The binder covers a patch of the Mth938-like domain-containing protein where lysine-rich helices and short strands meet several loops, mixing charged side chains with hydrophobic ones.

Target sequence: MRIESYEFGRIVIDGREYRNDVIIFEDHVKGDWWRREGHRLQIEDLDEIVEKKPELLIVGTGYSGLMVVPKNVEDYLNSLGIELKAMDTRKAVDLYNKVSGEKRVIAALHLTC

Starting antibody Fv: VH: QVQLVQSGAEVKKPGSSVKVSCKASGYTFNNYYIHWVRQAPGQGLEWMGEIDAEYDLTDYNQRFKGRVTITADESTSTAYMELSSLRSEDTAVYYCARAKNINHYLFDIWGQGTLVTVSS VL: DIVMTQTPLSLSVTPGQPASISCRSSQSLLSDYVNKGVHWYLQKPGQSPQLLIYEVSNRFSGVPDRFSGSGSGTDFTLKISRVEAEDVGVYYCMQVFDDPPTFGQGTKLEIK

Predicted starting complex, target first:
């Protein structure tokens, strides 16, 4: 998977446009990633990701990086051997494209604020 | 005893380059960004750029892009900032600072600073 | 770049008196009601900066409760309820809302 472009509220992945938050799995994109709280990541939001047991989860925290990734989420992922990198979505896109061919990576991307 | 220890003061001529080191200890180096911030004499703070050492991912303040290069060596837990084509207005104290992966502009530990003086 | 304007630039306070430092951004730092785009640092004489307040209003570990932060949008405030001699230094606000992050020009706090 390769992210071809990202801007506020819009991402193009392998030639397909998405306007809602996404999860990029190794073999497909989930185009309507919904969270119980839109600006706060919770353990309950991660079930599908954790089941895949990636080496690295990249979390894009929004165009301005304002989605909260709480410490209990970080601790939970670390306890399962999943490395977490969280940054604003513009930087998350760059990291994903750099490492997705080298590691088992999932990206969960908030596209707006 | 989390700390960042920087290389010593330098005196440089205009047109040359300087490379400042920042050695981390007391924590897991790859879980933190290293940032560089400078302070000209009698002036405020200016962010220069950052590195994620684990993935060699950098970002630079556009004001310095083309003159600043930030690198890191995971094996020695050391980050470096190189500033080229030095001018007298680059005379400043240069700080490194760390930030956690999940709060990448939250600078909780700073190095002691490195004075770089540019004079002819 | 977002410009952060601090007022006053210099402040002289009798020990035990309150102090207030204002920081104004050139554009709103509020997006979708999320208000976390400002940190505050203190640089004591001869020292590196140290974190005081993060995400507008949260005290960093070890920071005395006489320090508080508030604000939203374009206007942010650091307050010291009772200034002590150890509070001397230069206070900086920093916006982390948009790249590049930028600092205010600093407010020098002195004891009268």
């Amino acid at each position: 998977m390769r992210i071809e472009s990202y801007e506020f509220g819009r991402i193009v992945i392998d030639g397909r446009e998405y306007r809602n938050d996404v999860i990029i799995f190794e073999d497909h994109v989930k185009g309507d990633w919904w969270r119980r709280e839109g600006h706060r990541l919770q353990i309950e939001d991660l079930d599908e990701i954790v089941e895949k047991k990636p080496e690295l989860l990249i979390v894009g925290t929004g165009y301005s990086g304002l989605m909260v990734v709480p410490k209990n989420v970080e601790d939970y992922l670390n306890s399962l051997g999943i490395e977490l990198k969280a940054m604003d979505t513009r930087k998350a896109v760059d990291l994903y494209n750099k490492v997705s061919g080298e590691k088992r990576v999932i990206a969960a991307l908030h596209l707006t604020c | 005893q989390v700390q960042l220890v920087q290389s010593g003061a330098e005196v440089k001529k205009p047109g040359s380059s300087v490379k400042v080191s920042c050695k981390a200890s007391g924590y897991t180096f790859n879980n933190y960004y290293i940032h560089w911030v400078r302070q000209a004499p009698g002036q405020g703070l200016e962010w220069m750029g950052e590195i994620d050492a684990e993935y060699d991912l950098t970002d630079y303040n556009q004001r310095f892009k083309g003159r600043v290069t930030i690198t890191a060596d995971e094996s020695t837990s050391t980050a470096y900032m190189e500033l080229s084509s030095l001018r007298s207005e680059d005379t400043a104290v240069y700080y490194c600072a760390r930030a956690k992966n999940i709060n990448h502009y939250l600078f909780d530990i700073w190095g002691q600073g490195t004075l770089v003086t540019v004079s002819s | 770049d977002i410009v952060m304007t601090q007022t006053p630039l210099s402040l002289s306070v009798t020990p035990g008196q309150p102090a207030s430092i204002s920081c104004r951004s050139s554009q709103s730092l509020l997006s979708d009601y999320v208000n976390k785009g400002v940190h505050w640092y203190l640089q004591k004489p001869g020292q590196s900066p140290q974190l005081l307040i993060y995400e507008v209003s949260n005290r960093f570990s070890g920071v005395p409760d006489r320090f508080s932060g508030s604000g939203s949008g374009t206007d942010f405030t650091l307050k010291i309820s009772r200034v002590e001699a150890e509070d001397v230094g230069v206070y900086y606000c920093m916006q982390v809302f948009d790249d590049p992050p930028t600092f205010g020009q600093g407010t020098k706090l002195e004891i009268k």

Numbering runs sequentially along each chain. Binder residues are always marked heavy or light, and all others belong to the target. Each candidate is built on, and compared with, the best design so far, called the template. All structures and binding changes here are computed, and none has been checked by experiment.

Start with N to D at heavy position 101. Predicted direction of binding: downward. The aspartate still rests against the target's K85 and adds a salt bridge to it, but heavy N30 loses its backbone hydrogen bond to that lysine. Heavy D52 and heavy E54 already pair with K85, so a third acid may offer little.

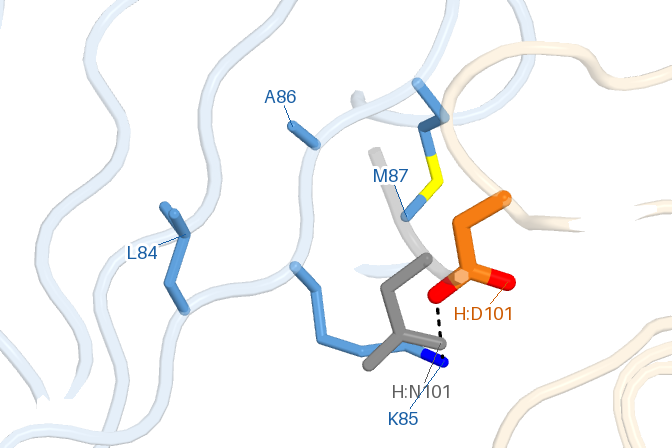
N to D at heavy 101, old side chain gray and new orange, with target L84, K85, A86 and M87 in blue. In every panel, a dashed line is a polar contact in that particular model; the description keeps to bonds found in a majority of the models.

The candidate with Y to L at heavy position 55, L to F at heavy 57 and Y to T at heavy 105 is predicted to engage the target less strongly than the template. The phenylalanine reaches more surface, but the two tyrosines take their hydrogen bonds to E83, K103 and K91 with them. No single swap can be blamed.

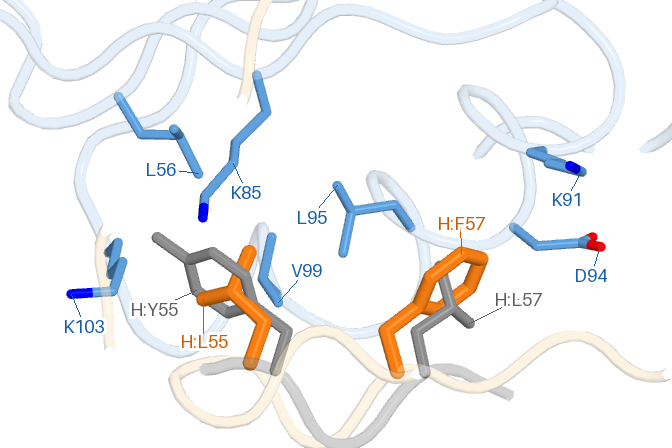
Y to L at heavy 55 and L to F at heavy 57, near target K85, K91, L95 and V99.

I'd call V to Y at light position 34 neutral for predicted binding. The valine touches H39 and L66, while the tyrosine keeps only L66. Neighbouring light Y33 picks up H39, which may compensate.

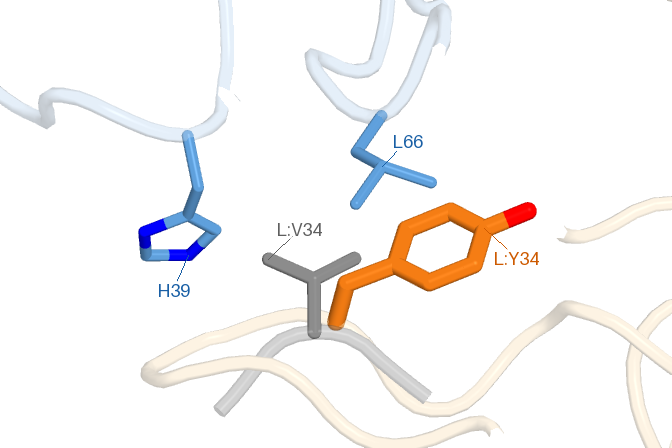
V to Y at light 34, with target H39 and L66.

Next comes V to G at light position 34. Predicted change in binding: essentially none. Glycine gives up both valine contacts, while light Y33 meets H39 and hydrogen-bonds to the G38 backbone. With large and tiny residues faring alike, this position seems permissive.

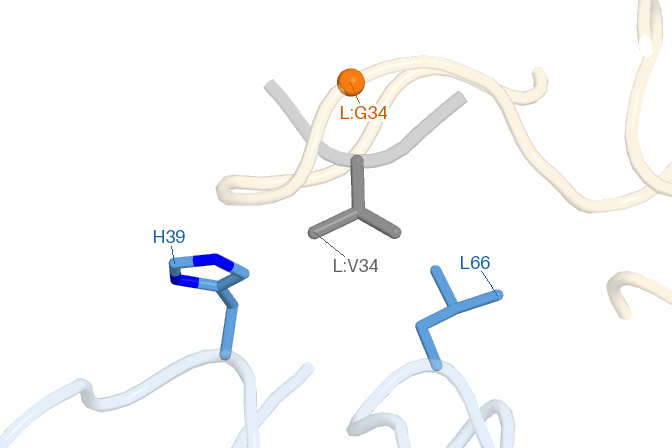
V to G at light 34, with target H39 and L66.

With Y to I at heavy position 55, the binder is expected to hold the target far less strongly. The tyrosine lies against L56, E83, K85, L95, V99 and K103, hydrogen-bonding to E83 and K103. The isoleucine candidate cannot be placed reliably, so its contacts are unknown. A short, branched side chain probably replaces neither the broad ring nor its hydroxyl.

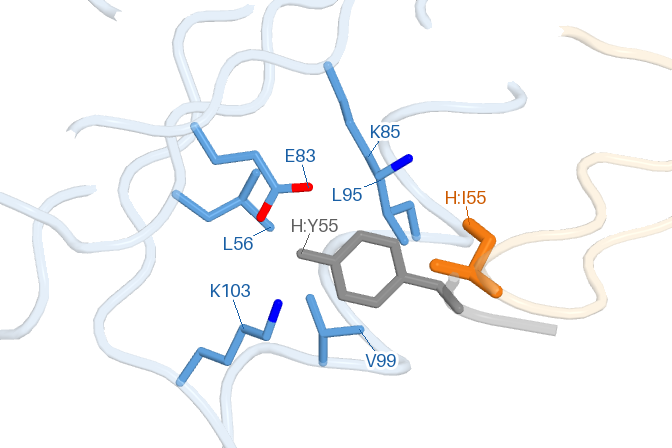
Y to I at heavy 55, among target L56, E83, K85, L95, V99 and K103.

I'd call S to F at light position 31, K to R at light 36 and V to I at light 96 a predicted winner. Where serine touches only C113, phenylalanine also reaches F8. Arginine keeps the V68 contact and adds a hydrogen bond to the L66 backbone. Isoleucine settles against L66, whereas valine only grazes S64. Fuller coverage of these loops plausibly helps, though the credit is shared. All three swaps enter the template.

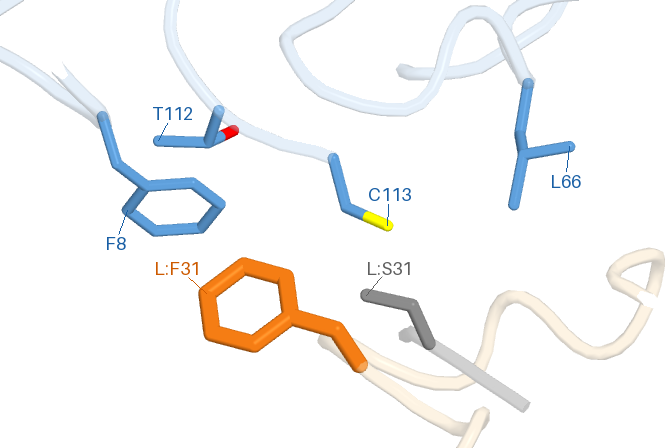
S to F at light 31, with target F8, L66, T112 and C113.

Now take E to N at heavy position 54. Predicted direction: sharply downward. The glutamate sits near the like-charged E83, and asparagine turns that repulsion into a hydrogen bond. However, its salt bridge to K85 disappears, as does the one between heavy K100 and E74. Those pairings apparently outweigh the relief.

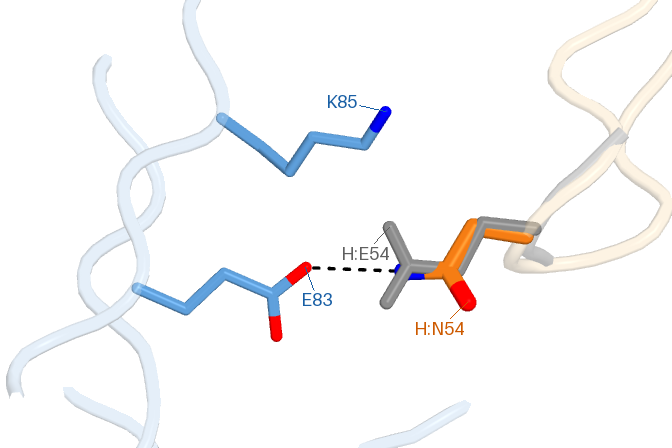
E to N at heavy 54, with target E83 and K85.

The candidate carrying K to Y at heavy position 100 engages the target more strongly in the model. The lysine's salt bridge to E74 becomes a hydrogen bond, and the ring lies against K71 and E74. Heavy N101 gains hydrogen bonds to E74 and the L84 backbone, and heavy Y33 gains one to the A86 backbone, suggesting that the surrounding loops sit better. The swap is kept.

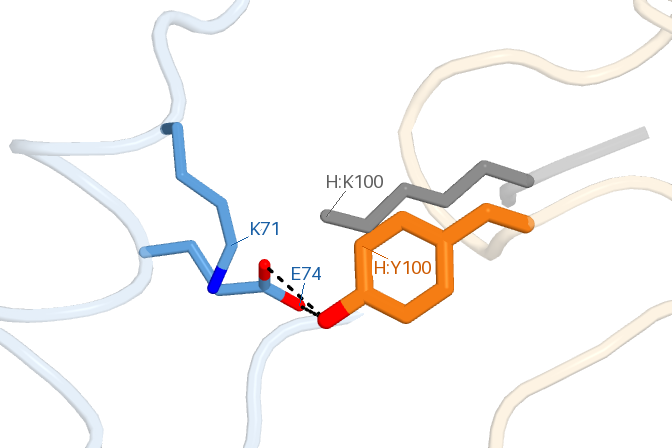
K to Y at heavy 100, with target K71 and E74.

I'd call E to L at heavy position 50, D to Q at heavy 59 and N to E at heavy 101 a loser by a wide predicted margin. The first two swaps remove salt bridges to K91. The third trades hydrogen bonds to E74 and the L84 and A86 backbones for a glancing touch on V69. Either loss could matter.

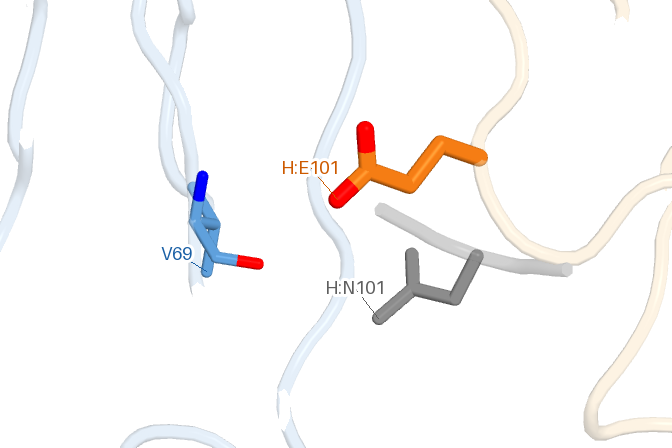
N to E at heavy 101 near target V69, with the old binder laid onto the new pose.

Consider Y to D at heavy position 33, E to D at heavy 54 and I to T at heavy 102. Predicted direction: downward. Heavy D54 preserves the K85 salt bridge, but heavy D33 loses the bond to A86, and heavy T102 touches A86 instead of V69 and K71. The smaller side chains may fill this region less well.

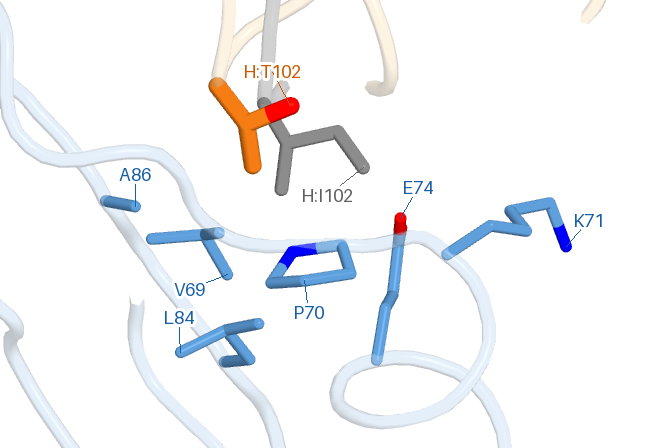
I to T at heavy 102, near target V69, K71 and A86.

With N to I at heavy position 101, H to L at heavy 104 and V to T at light 34, the binder is predicted to engage about as strongly as the template. Both heavy positions shed hydrogen bonds, and the threonine only brushes H39. New packing, including heavy L104 on G65 and heavy L57 on K91, may offset this. The template stays.

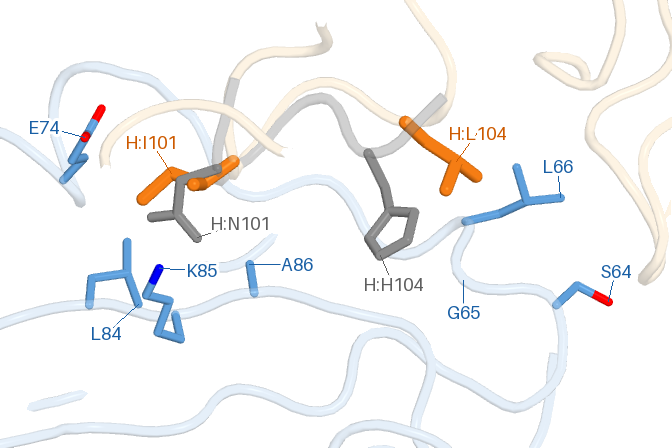
N to I at heavy 101 and H to L at heavy 104, near target G65, E74 and K85.

I'd call N to D at heavy position 101, tried again on the current template, a severe loser for predicted binding. The asparagine's hydrogen bonds vanish, leaving faint contact with A86. Aspartate's side chain cannot donate such bonds and may be repelled by E74. The penalty exceeds the earlier one, perhaps because there is now a richer network to disrupt.

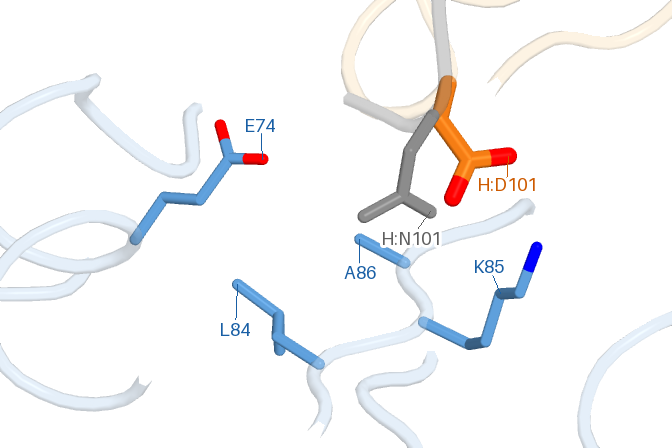
N to D at heavy 101, with target E74, L84, K85 and A86.

Next are Y to Q at heavy position 105, R to V at light 36 and D to I at light 98. Predicted direction: steeply downward. Each removes a polar link: the hydrogen bond to K91, the hydrogen bond to the L66 backbone and the salt bridge to R90, respectively. The valine's contact with L66 seems poor compensation.

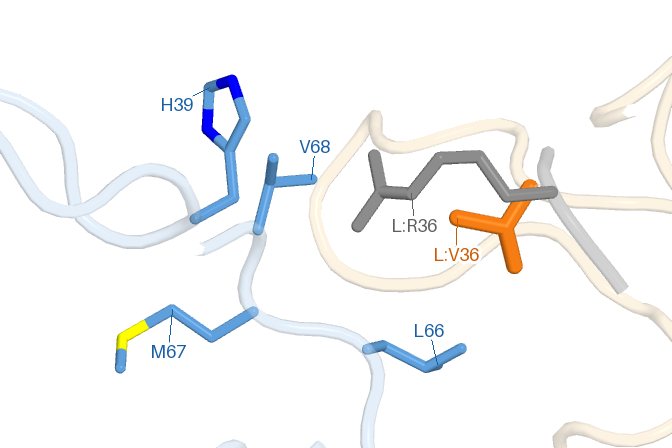
R to V at light 36, with target H39, L66, M67 and V68.

The candidate combining N to I at heavy position 101, I to Q at heavy 102 and F to T at light 97 is modelled as binding far less strongly. The isoleucine forfeits hydrogen bonds, the glutamine exchanges K71 for A86, and the threonine loses both L66 packing and a backbone hydrogen bond to S64. Since heavy I101 also appears in a neutral candidate, suspicion leans toward the other two swaps.

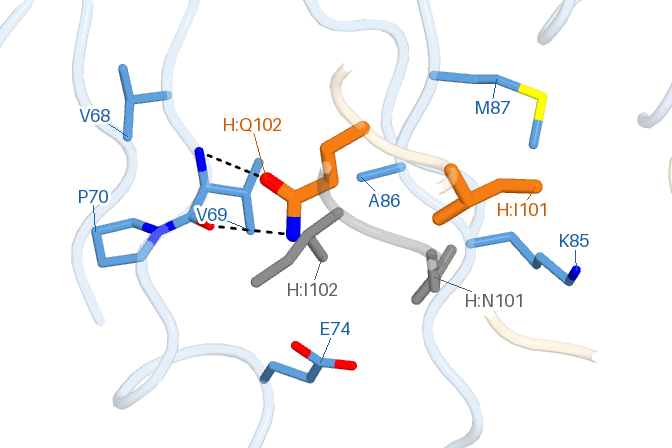
I to Q at heavy 102 and N to I at heavy 101, near target V69, E74, K85 and A86.

I'd call V to L at light position 38 a winner for predicted binding. Neither residue makes lasting contact with the target, and heavy Y100 even stops packing against K71, so the contacts do not explain the gain. An indirect effect on loop shape is possible. The leucine joins the template.

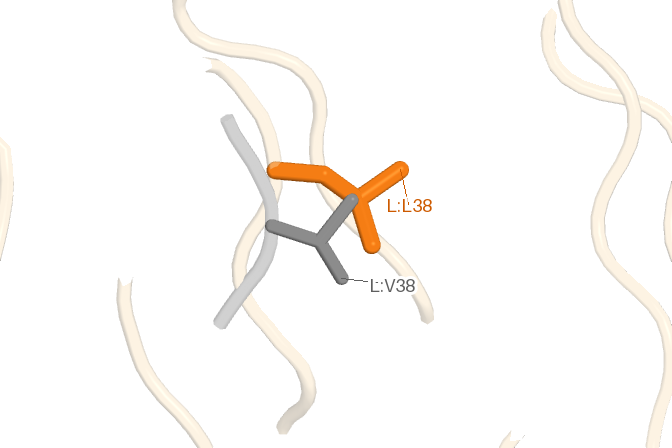
V to L at light 38, with no target residue near enough to draw.

Take Y to F at heavy position 33, N to L at heavy 101 and I to K at light 96. Predicted direction: downward. The heavy swaps remove the hydroxyl and amide along with hydrogen bonds to E74, L84 and A86. The lysine, replacing a residue that now only grazes S64, pairs with D88 but sits near the positive R90, which may cancel the benefit.

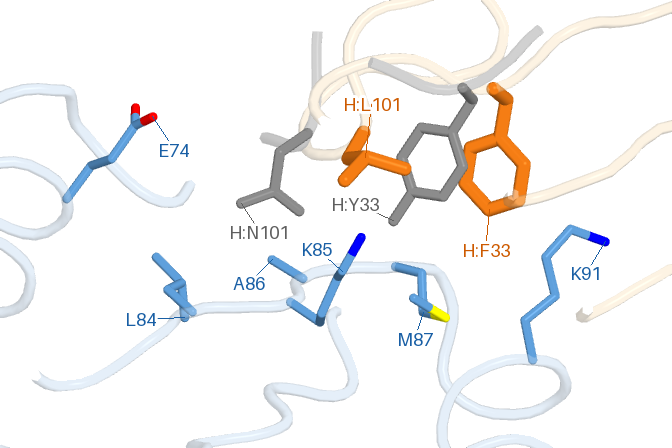
N to L at heavy 101 and Y to F at heavy 33, near target E74, K85, A86 and K91.

The best design overall carries heavy Y100 with light F31, light R36, light L38 and light I96. It is predicted to bind far better than the start, and its interface is modelled with confidence.

Final sequence: VH: QVQLVQSGAEVKKPGSSVKVSCKASGYTFNNYYIHWVRQAPGQGLEWMGEIDAEYDLTDYNQRFKGRVTITADESTSTAYMELSSLRSEDTAVYYCARAYNINHYLFDIWGQGTLVTVSS VL: DIVMTQTPLSLSVTPGQPASISCRSSQSLLFDYVNRGLHWYLQKPGQSPQLLIYEVSNRFSGVPDRFSGSGSGTDFTLKISRVEAEDVGVYYCMQIFDDPPTFGQGTKLEIK

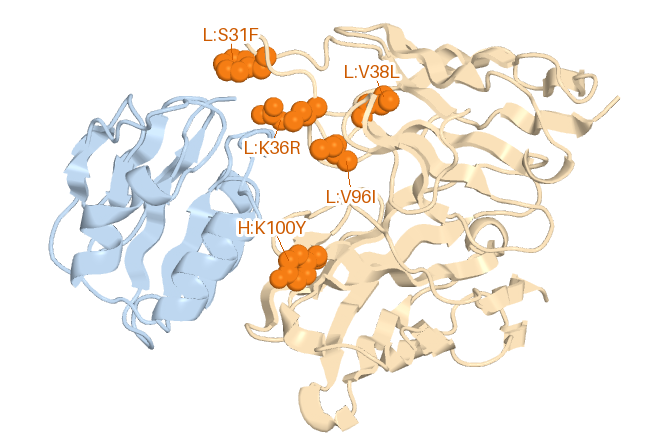
The whole final complex, target pale blue and binder pale orange, with side chains changed from the start as orange spheres.

Against this target, the predictions favor tyrosines at heavy 55 and heavy 100, where a ring can pack and hydrogen-bond at once. They favor acids facing the target's basic residues, most clearly heavy 54 at K85, with heavy 52, heavy 59 and light 98 forming similar pairs. Heavy 101 suits a neutral amide that can bond to E74 and the strand backbone.

On evidence from combined swaps, they also favor tyrosines at heavy 33 and heavy 105, hydrophobic side chains at heavy 102, light 31, light 96 and light 97, and arginine at light 36. Leucine is preferred at light 38 despite making no steady contact, while light 34 tolerates very different sizes. The changes to avoid are an aliphatic residue at heavy 55, loss of the charge at heavy 54, and an acid at heavy 101, even when it offers a new salt bridge.